Editing a nanobody against an IS30 family transposase

The starting design is a nanobody modelled against a mostly helical patch of an IS30 family transposase from Bacillota, possibly a single domain of that protein. Residues are numbered sequentially along each chain, not by an antibody scheme.

Target: MAVYKSITFDNRKKIAALYAKGMSISDISDEVGVALRTLYVELKRGATGKLDQNQRPAYDPVLAQRTYQENIRRRGSGPKRKEVKK

Starting design: QVQLQESGGGLVQAGGSLRLSCAASGSDVRLYSITWYRQAPGKQREWVATMTRRGSIVYASSVEGRFTLSRDNAKNTVYLQMNSLKPEDTAVYYCNLLRDGVNYWGQGTQVTVSS

The binder's framework supplies Y37 against target D10, R45 in a salt bridge with D10, and W47 across K13, K14 and A17. In CDR1, S33 hydrogen bonds to target E31 and T35 to K14. In CDR2, T50 meets target K14, T52 lies against M23 and E31, R53 holds E31, R54 pairs with D27, and V58 rests on L18 and K21. From CDR3, L98 touches target V32.

All structures and outcomes here come from computer prediction, with nothing measured in a lab. Each candidate is made from, and compared with, the working design, meaning the best so far. Edits always name binder residues.

Q: Binder V58 in CDR2 rests on target L18 and K21. What does V58->H do?

A: The candidate is predicted to bind much worse, and it has no reliable placement on the target. A larger, polar ring probably fits poorly where valine meets leucine and the hydrocarbon stem of a lysine.

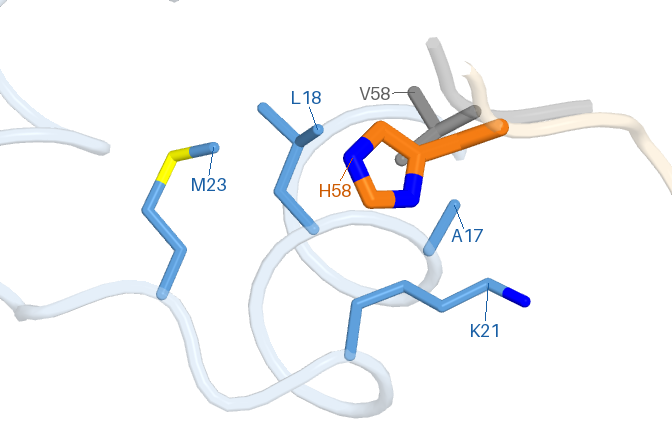
V58->H near target A17, L18, K21 and M23, with the old side chain gray, the new one orange and target residues blue. Each close-up shows one of several predicted models, with close polar atoms joined by dashes; the discussion ignores those that don't recur across predictions.

Q: T52 in CDR2 lies against target M23 and E31. How does T52->K fare?

A: It is predicted to bind worse, and the complex becomes uncertain. Lysine could in principle pair with E31, but it may be too long for the space threonine fills.

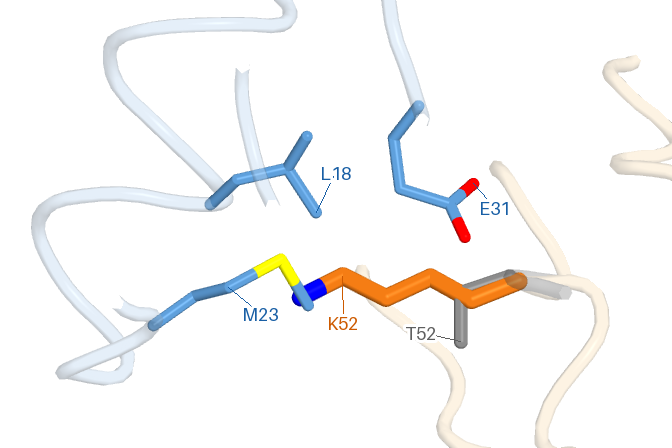
T52->K overlaid on the earlier pose, near target L18, M23 and E31.

Q: S33 in CDR1 hydrogen bonds to target E31. What follows from S33->R?

A: Predicted binding is much worse, with no dependable pose. The charge suits glutamate, so the likely trouble is bulk where a short hydroxyl already reaches its partner.

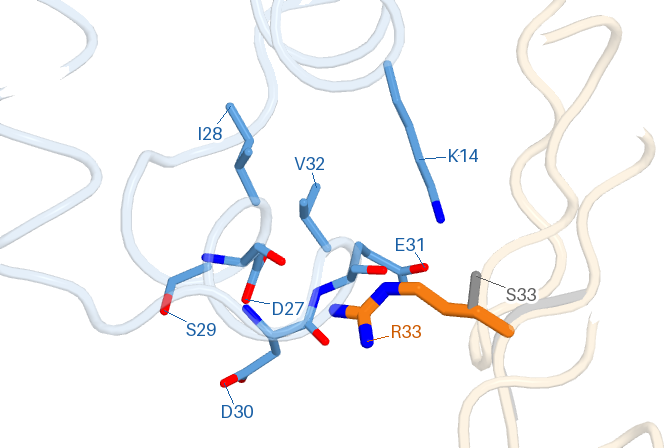
S33->R overlaid on the earlier pose, near target K14, D27, D30, E31 and V32.

Q: V58 touches target L18 and K21, while N103 in CDR3 has no consistent partner. What about V58->M with N103->L?

A: The pair is predicted to bind worse, and its placement is unclear. Methionine may overfill the valine's site, though the two effects cannot be separated.

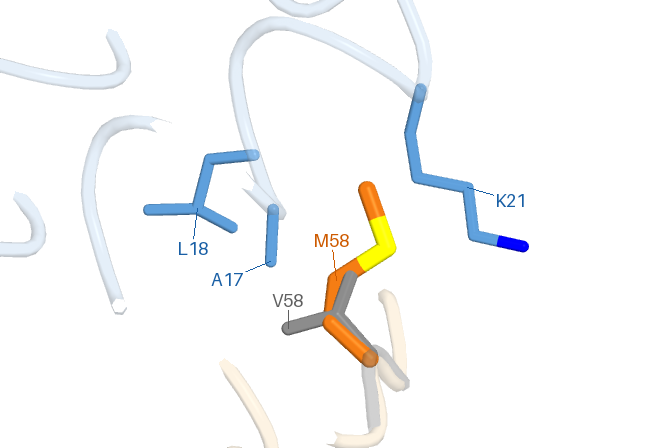
V58->M overlaid on the earlier pose, near target A17, L18 and K21.

Q: G101 in CDR3 makes no lasting target contact. What does G101->N bring?

A: Predicted binding is about the same, and the edit is not kept. The asparagine only grazes target G33, probably too lightly to matter.

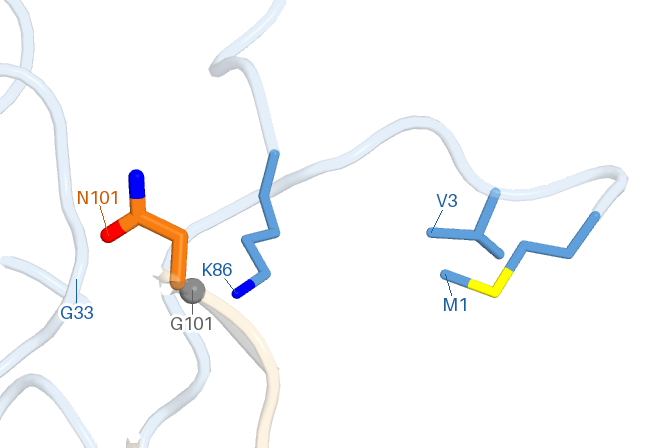
G101->N near target M1, V3, G33 and K86.

Q: T52 contacts target M23 and E31, and D100 in CDR3 has no regular partner. How do T52->K and D100->L do together?

A: This candidate is predicted to bind worse and finds no trustworthy pose. It resembles T52->K alone, so the lysine could account for the loss.

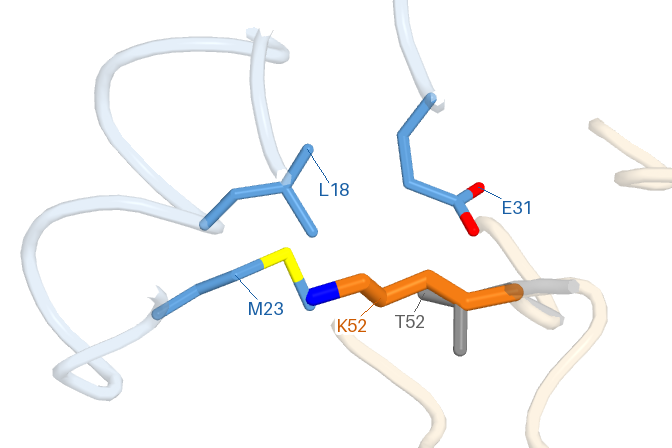
T52->K overlaid on the earlier pose, with target L18, M23 and E31.

Q: In CDR2, R53 lies against target E31 with a backbone hydrogen bond, and R54 forms a salt bridge with D27. What happens with R53->Q and R54->I?

A: Much worse binding is predicted, with no clear docking. Removing both positive charges beside the target's acidic D27, D30 and E31 is a plausible cause, but neither edit is isolated.

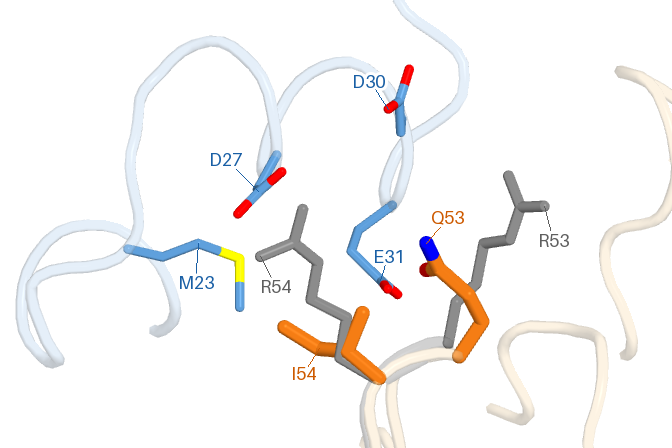
R53->Q and R54->I overlaid on the earlier pose, near target M23, D27, D30 and E31.

Q: D100 in CDR3 has no persistent contact with the target. What does D100->G do?

A: It is predicted to bind better and becomes the working design. Glycine makes no regular contact either, so contacts do not explain the gain. It may let the loop bend more easily, or help by removing a negative charge.

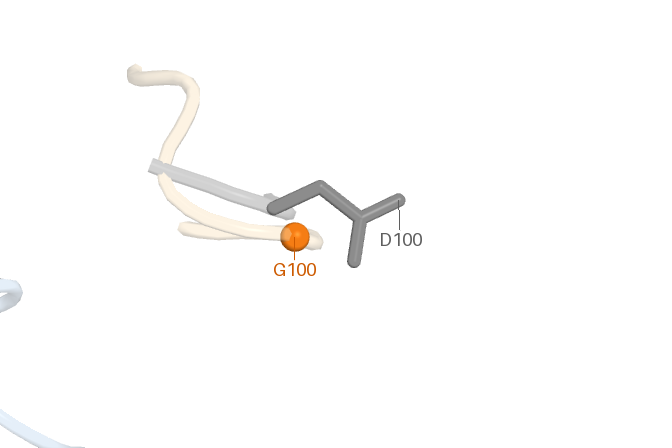
D100->G, with no target residue close enough to draw.

Q: V58 now sits against target A17, L18 and K21. How does V58->I compare?

A: The candidate is predicted to bind much worse, without a reliable pose. Isoleucine keeps valine's branched, nonpolar character and adds just one carbon, which suggests a site with very little spare room.

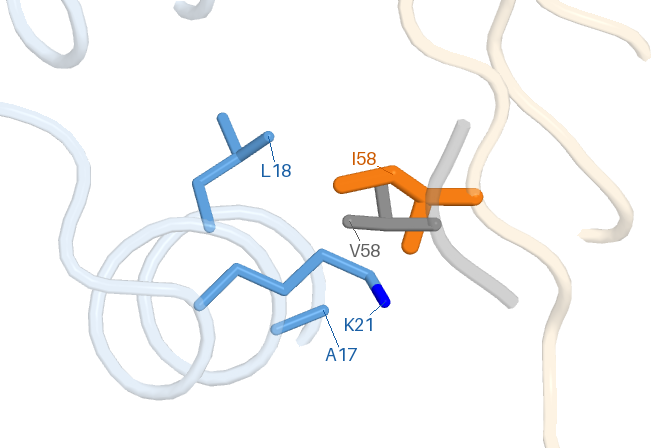
V58->I near target A17, L18 and K21.

Q: S33 still hydrogen bonds to target E31. What does S33->R do with G100 in place?

A: Again the prediction is much worse binding and an uncertain complex. The changed CDR3 apparently does nothing to accommodate arginine here.

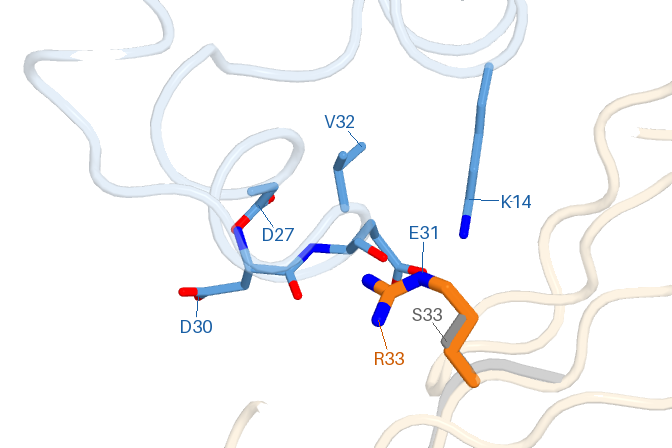
S33->R overlaid on the earlier pose, near target K14, D27, D30, E31 and V32.

Q: S56 in CDR2 has no consistent target partner. What comes of S56->V?

A: Better binding is predicted, and V56 joins G100 in the working design. The valine settles against target K21 and M23, where added nonpolar contact plausibly helps.

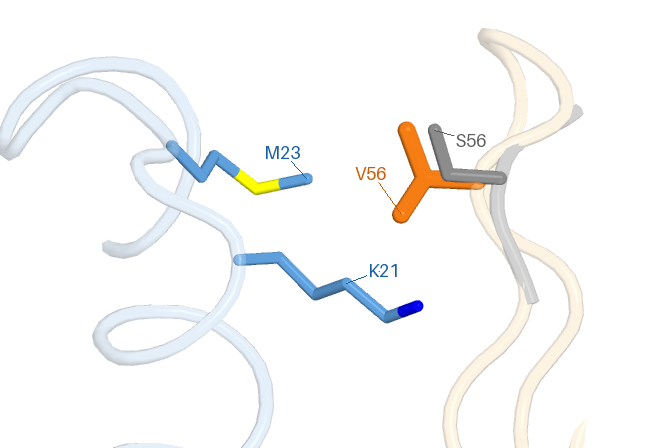
S56->V near target K21 and M23.

Q: T50 in CDR2 touches target K14, and L98 in CDR3 now lies against E31. What about T50->K with L98->E?

A: Together they are predicted to bind much worse, and no convincing pose emerges. Each puts a charge beside a like charge on the target, so either or both could repel.

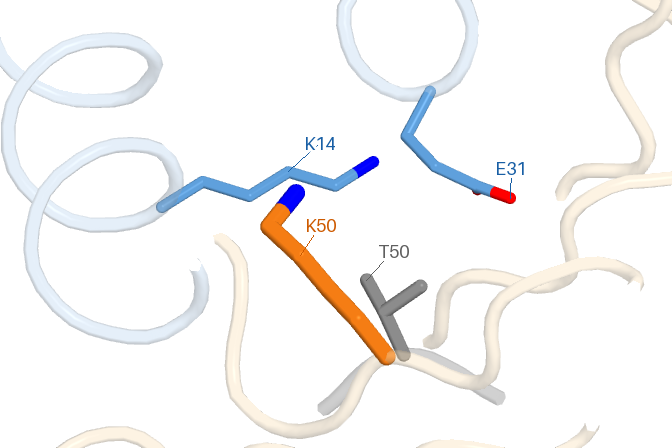
T50->K overlaid on the earlier pose, near target K14 and E31.

Q: R54 pairs with target D27, and V58 contacts A17, L18 and K21. How do R54->S and V58->L fare?

A: Predicted binding is much worse, with the placement in doubt. Leucine may crowd position 58, as other larger residues seem to, but the loss of arginine's salt bridge could also contribute.

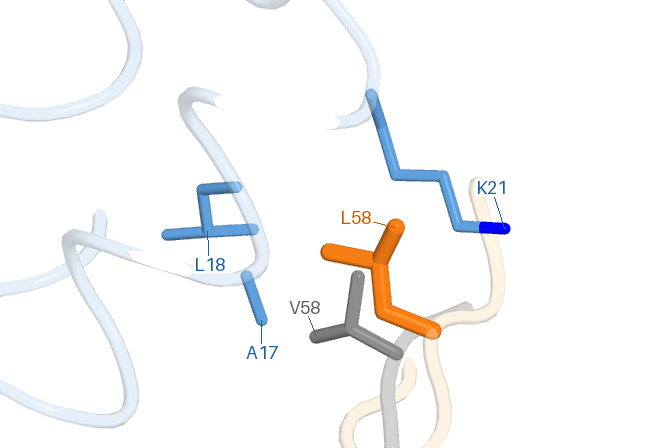
V58->L near target A17, L18 and K21.

Q: I57 in CDR2 only brushes target K21. What does I57->L do?

A: Predicted binding is essentially unchanged, so I57 stays. Leucine brushes K21 just as lightly, suggesting that this side chain lies mostly outside the interface.

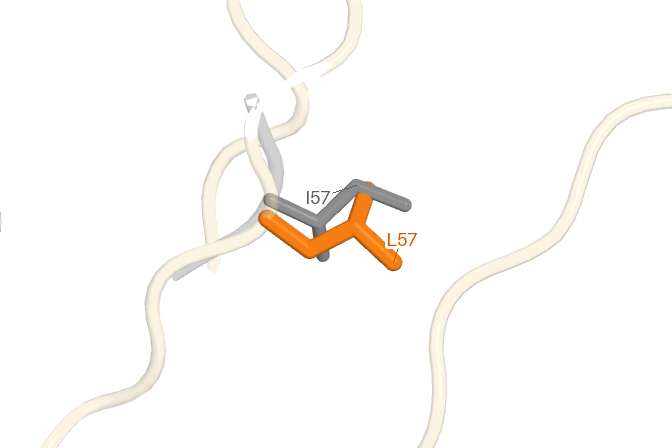
I57->L, with no target residue near enough to draw.

Q: V56 rests against target K21 and M23, while N103 just reaches target K5. What follows from V56->G with N103->E?

A: The candidate is predicted to bind much better and becomes the working design, carrying G56, G100 and E103. Neither new residue keeps a regular target contact, but the framework contacts shift. Binder Y37 returns to target D10 and hydrogen bonds to N11, R45 regains its salt bridge with D10, and W47 loses a backbone hydrogen bond to D10.

Glycine may ease the CDR2 turn, or glutamate may suit the target's many basic residues, letting the binder sit differently. Neither edit can be credited alone. Whatever V56 offers, its contacts are dispensable in this combination.

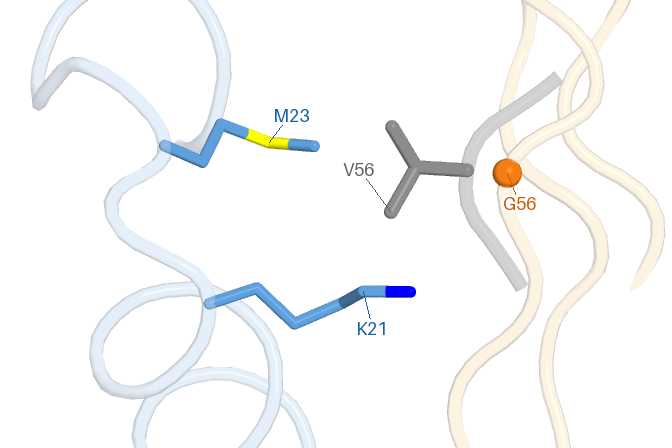
V56->G near target K21 and M23.

Q: Binder D28 in CDR1 has no lasting contact, and R54 now only skims target D27. What about D28->I with R54->S?

A: Predicted binding stays about level, and neither edit is kept. Neither new residue engages the target, and there was probably little to lose at either position.

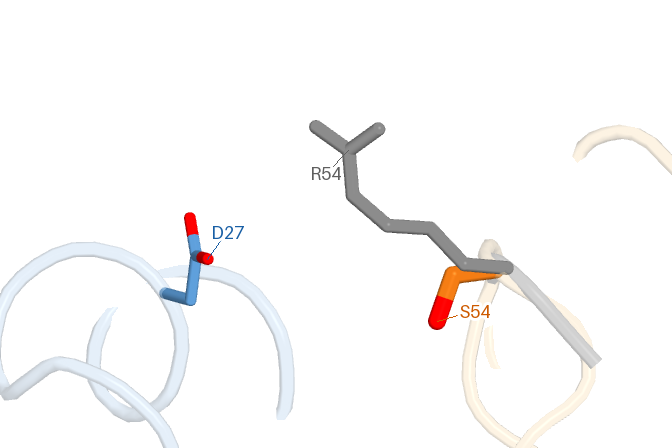
R54->S near target D27.

Q: S33 hydrogen bonds to target E31, and V58 meets A17, L18 and K21. How do S33->Y and V58->L do?

A: They are predicted to bind much worse, leaving no dependable pose. Both enlarge a small interface residue, so crowding at either site is plausible.

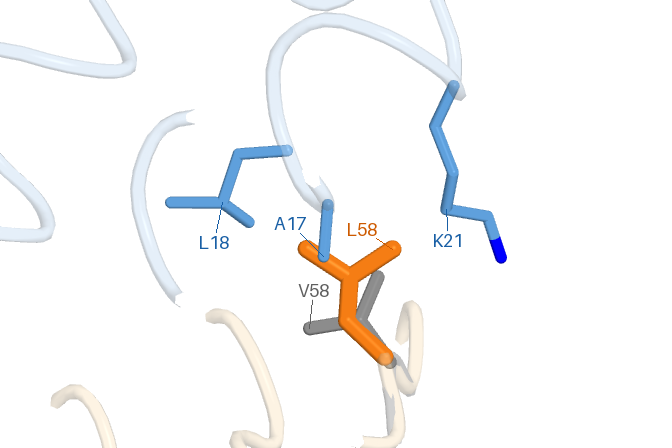
V58->L overlaid on the earlier pose, near target A17, L18 and K21.

Q: R54 is in faint contact with target D27. What does R54->S do alone?

A: The prediction shows no real change, and R54 stays. Serine makes no regular contact, so arginine seems optional here. That points toward V58->L as the cause of the earlier loss with R54->S, although R54 still had its salt bridge in that design.

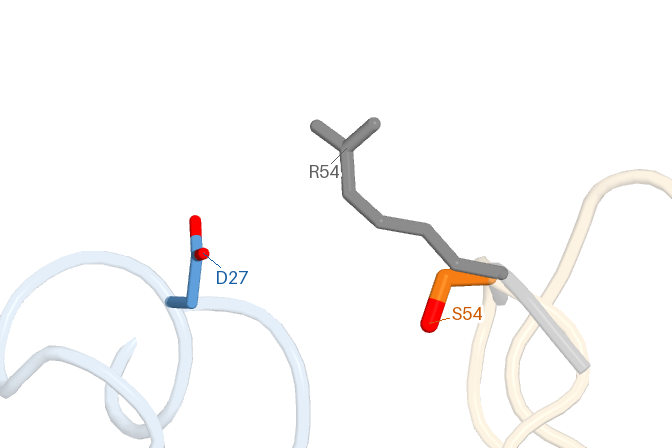
R54->S beside target D27.

Q: R53 forms a salt bridge with target D30 and lies against E31, with a backbone hydrogen bond to it. What does R53->S do?

A: It is predicted to bind about as well, and is not carried forward. Serine keeps the backbone bond and adds another hydrogen bond to E31, which may offset the lost salt bridge.

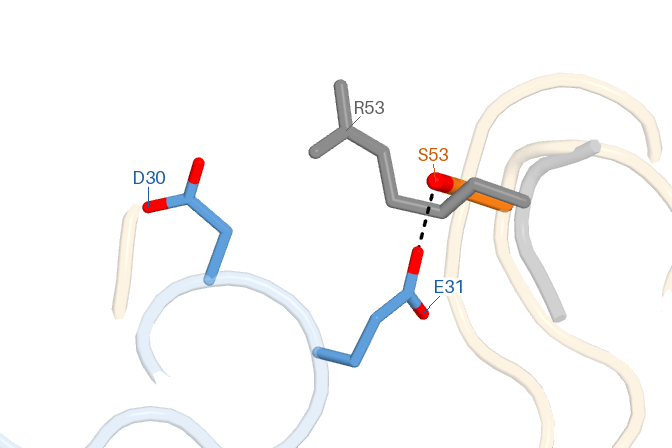
R53->S near target D30 and E31.

The best design overall differs from the start by S56->G, D100->G and N103->E. It is predicted to bind much better than the starting design, with a confidently modelled interface.

Final design: QVQLQESGGGLVQAGGSLRLSCAASGSDVRLYSITWYRQAPGKQREWVATMTRRGGIVYASSVEGRFTLSRDNAKNTVYLQMNSLKPEDTAVYYCNLLRGGVEYWGQGTQVTVSS

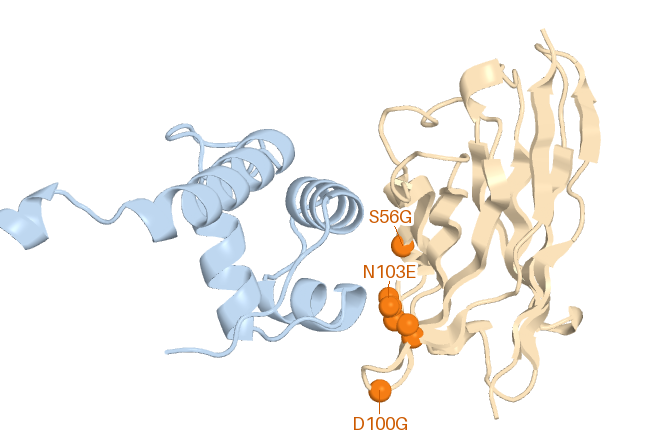
The final complex, with the target pale blue, the binder pale orange and side chains that differ from the start as orange spheres.

The predictions favor a binder that keeps small residues at the heart of this interface. They prefer valine at 58 against target A17, L18 and K21, serine at 33 bonding to E31, and threonine at 52 against M23 and E31. Every candidate with a larger residue at one of these positions is predicted to bind worse, even when the new charge complements the target.

Around them, the modelled interface uses binder Y37 and R45 at target D10, aromatic W47 along the K13 to A17 helix face, and T35's hydroxyl at K14, though edits never test these. T50 and L98 are best left uncharged, since introducing like charges beside target K14 and E31 together fares badly. Binder positions 53 and 54 each tolerate serine in the final design, while replacing both arginines with glutamine and isoleucine is disfavored in the starting one.

The predicted gains come from the margins: glycine at 100, and glycine at 56 together with glutamate at 103. For this target, the predictions favor adjusting those loop positions while avoiding extra bulk at 33, 52 and 58.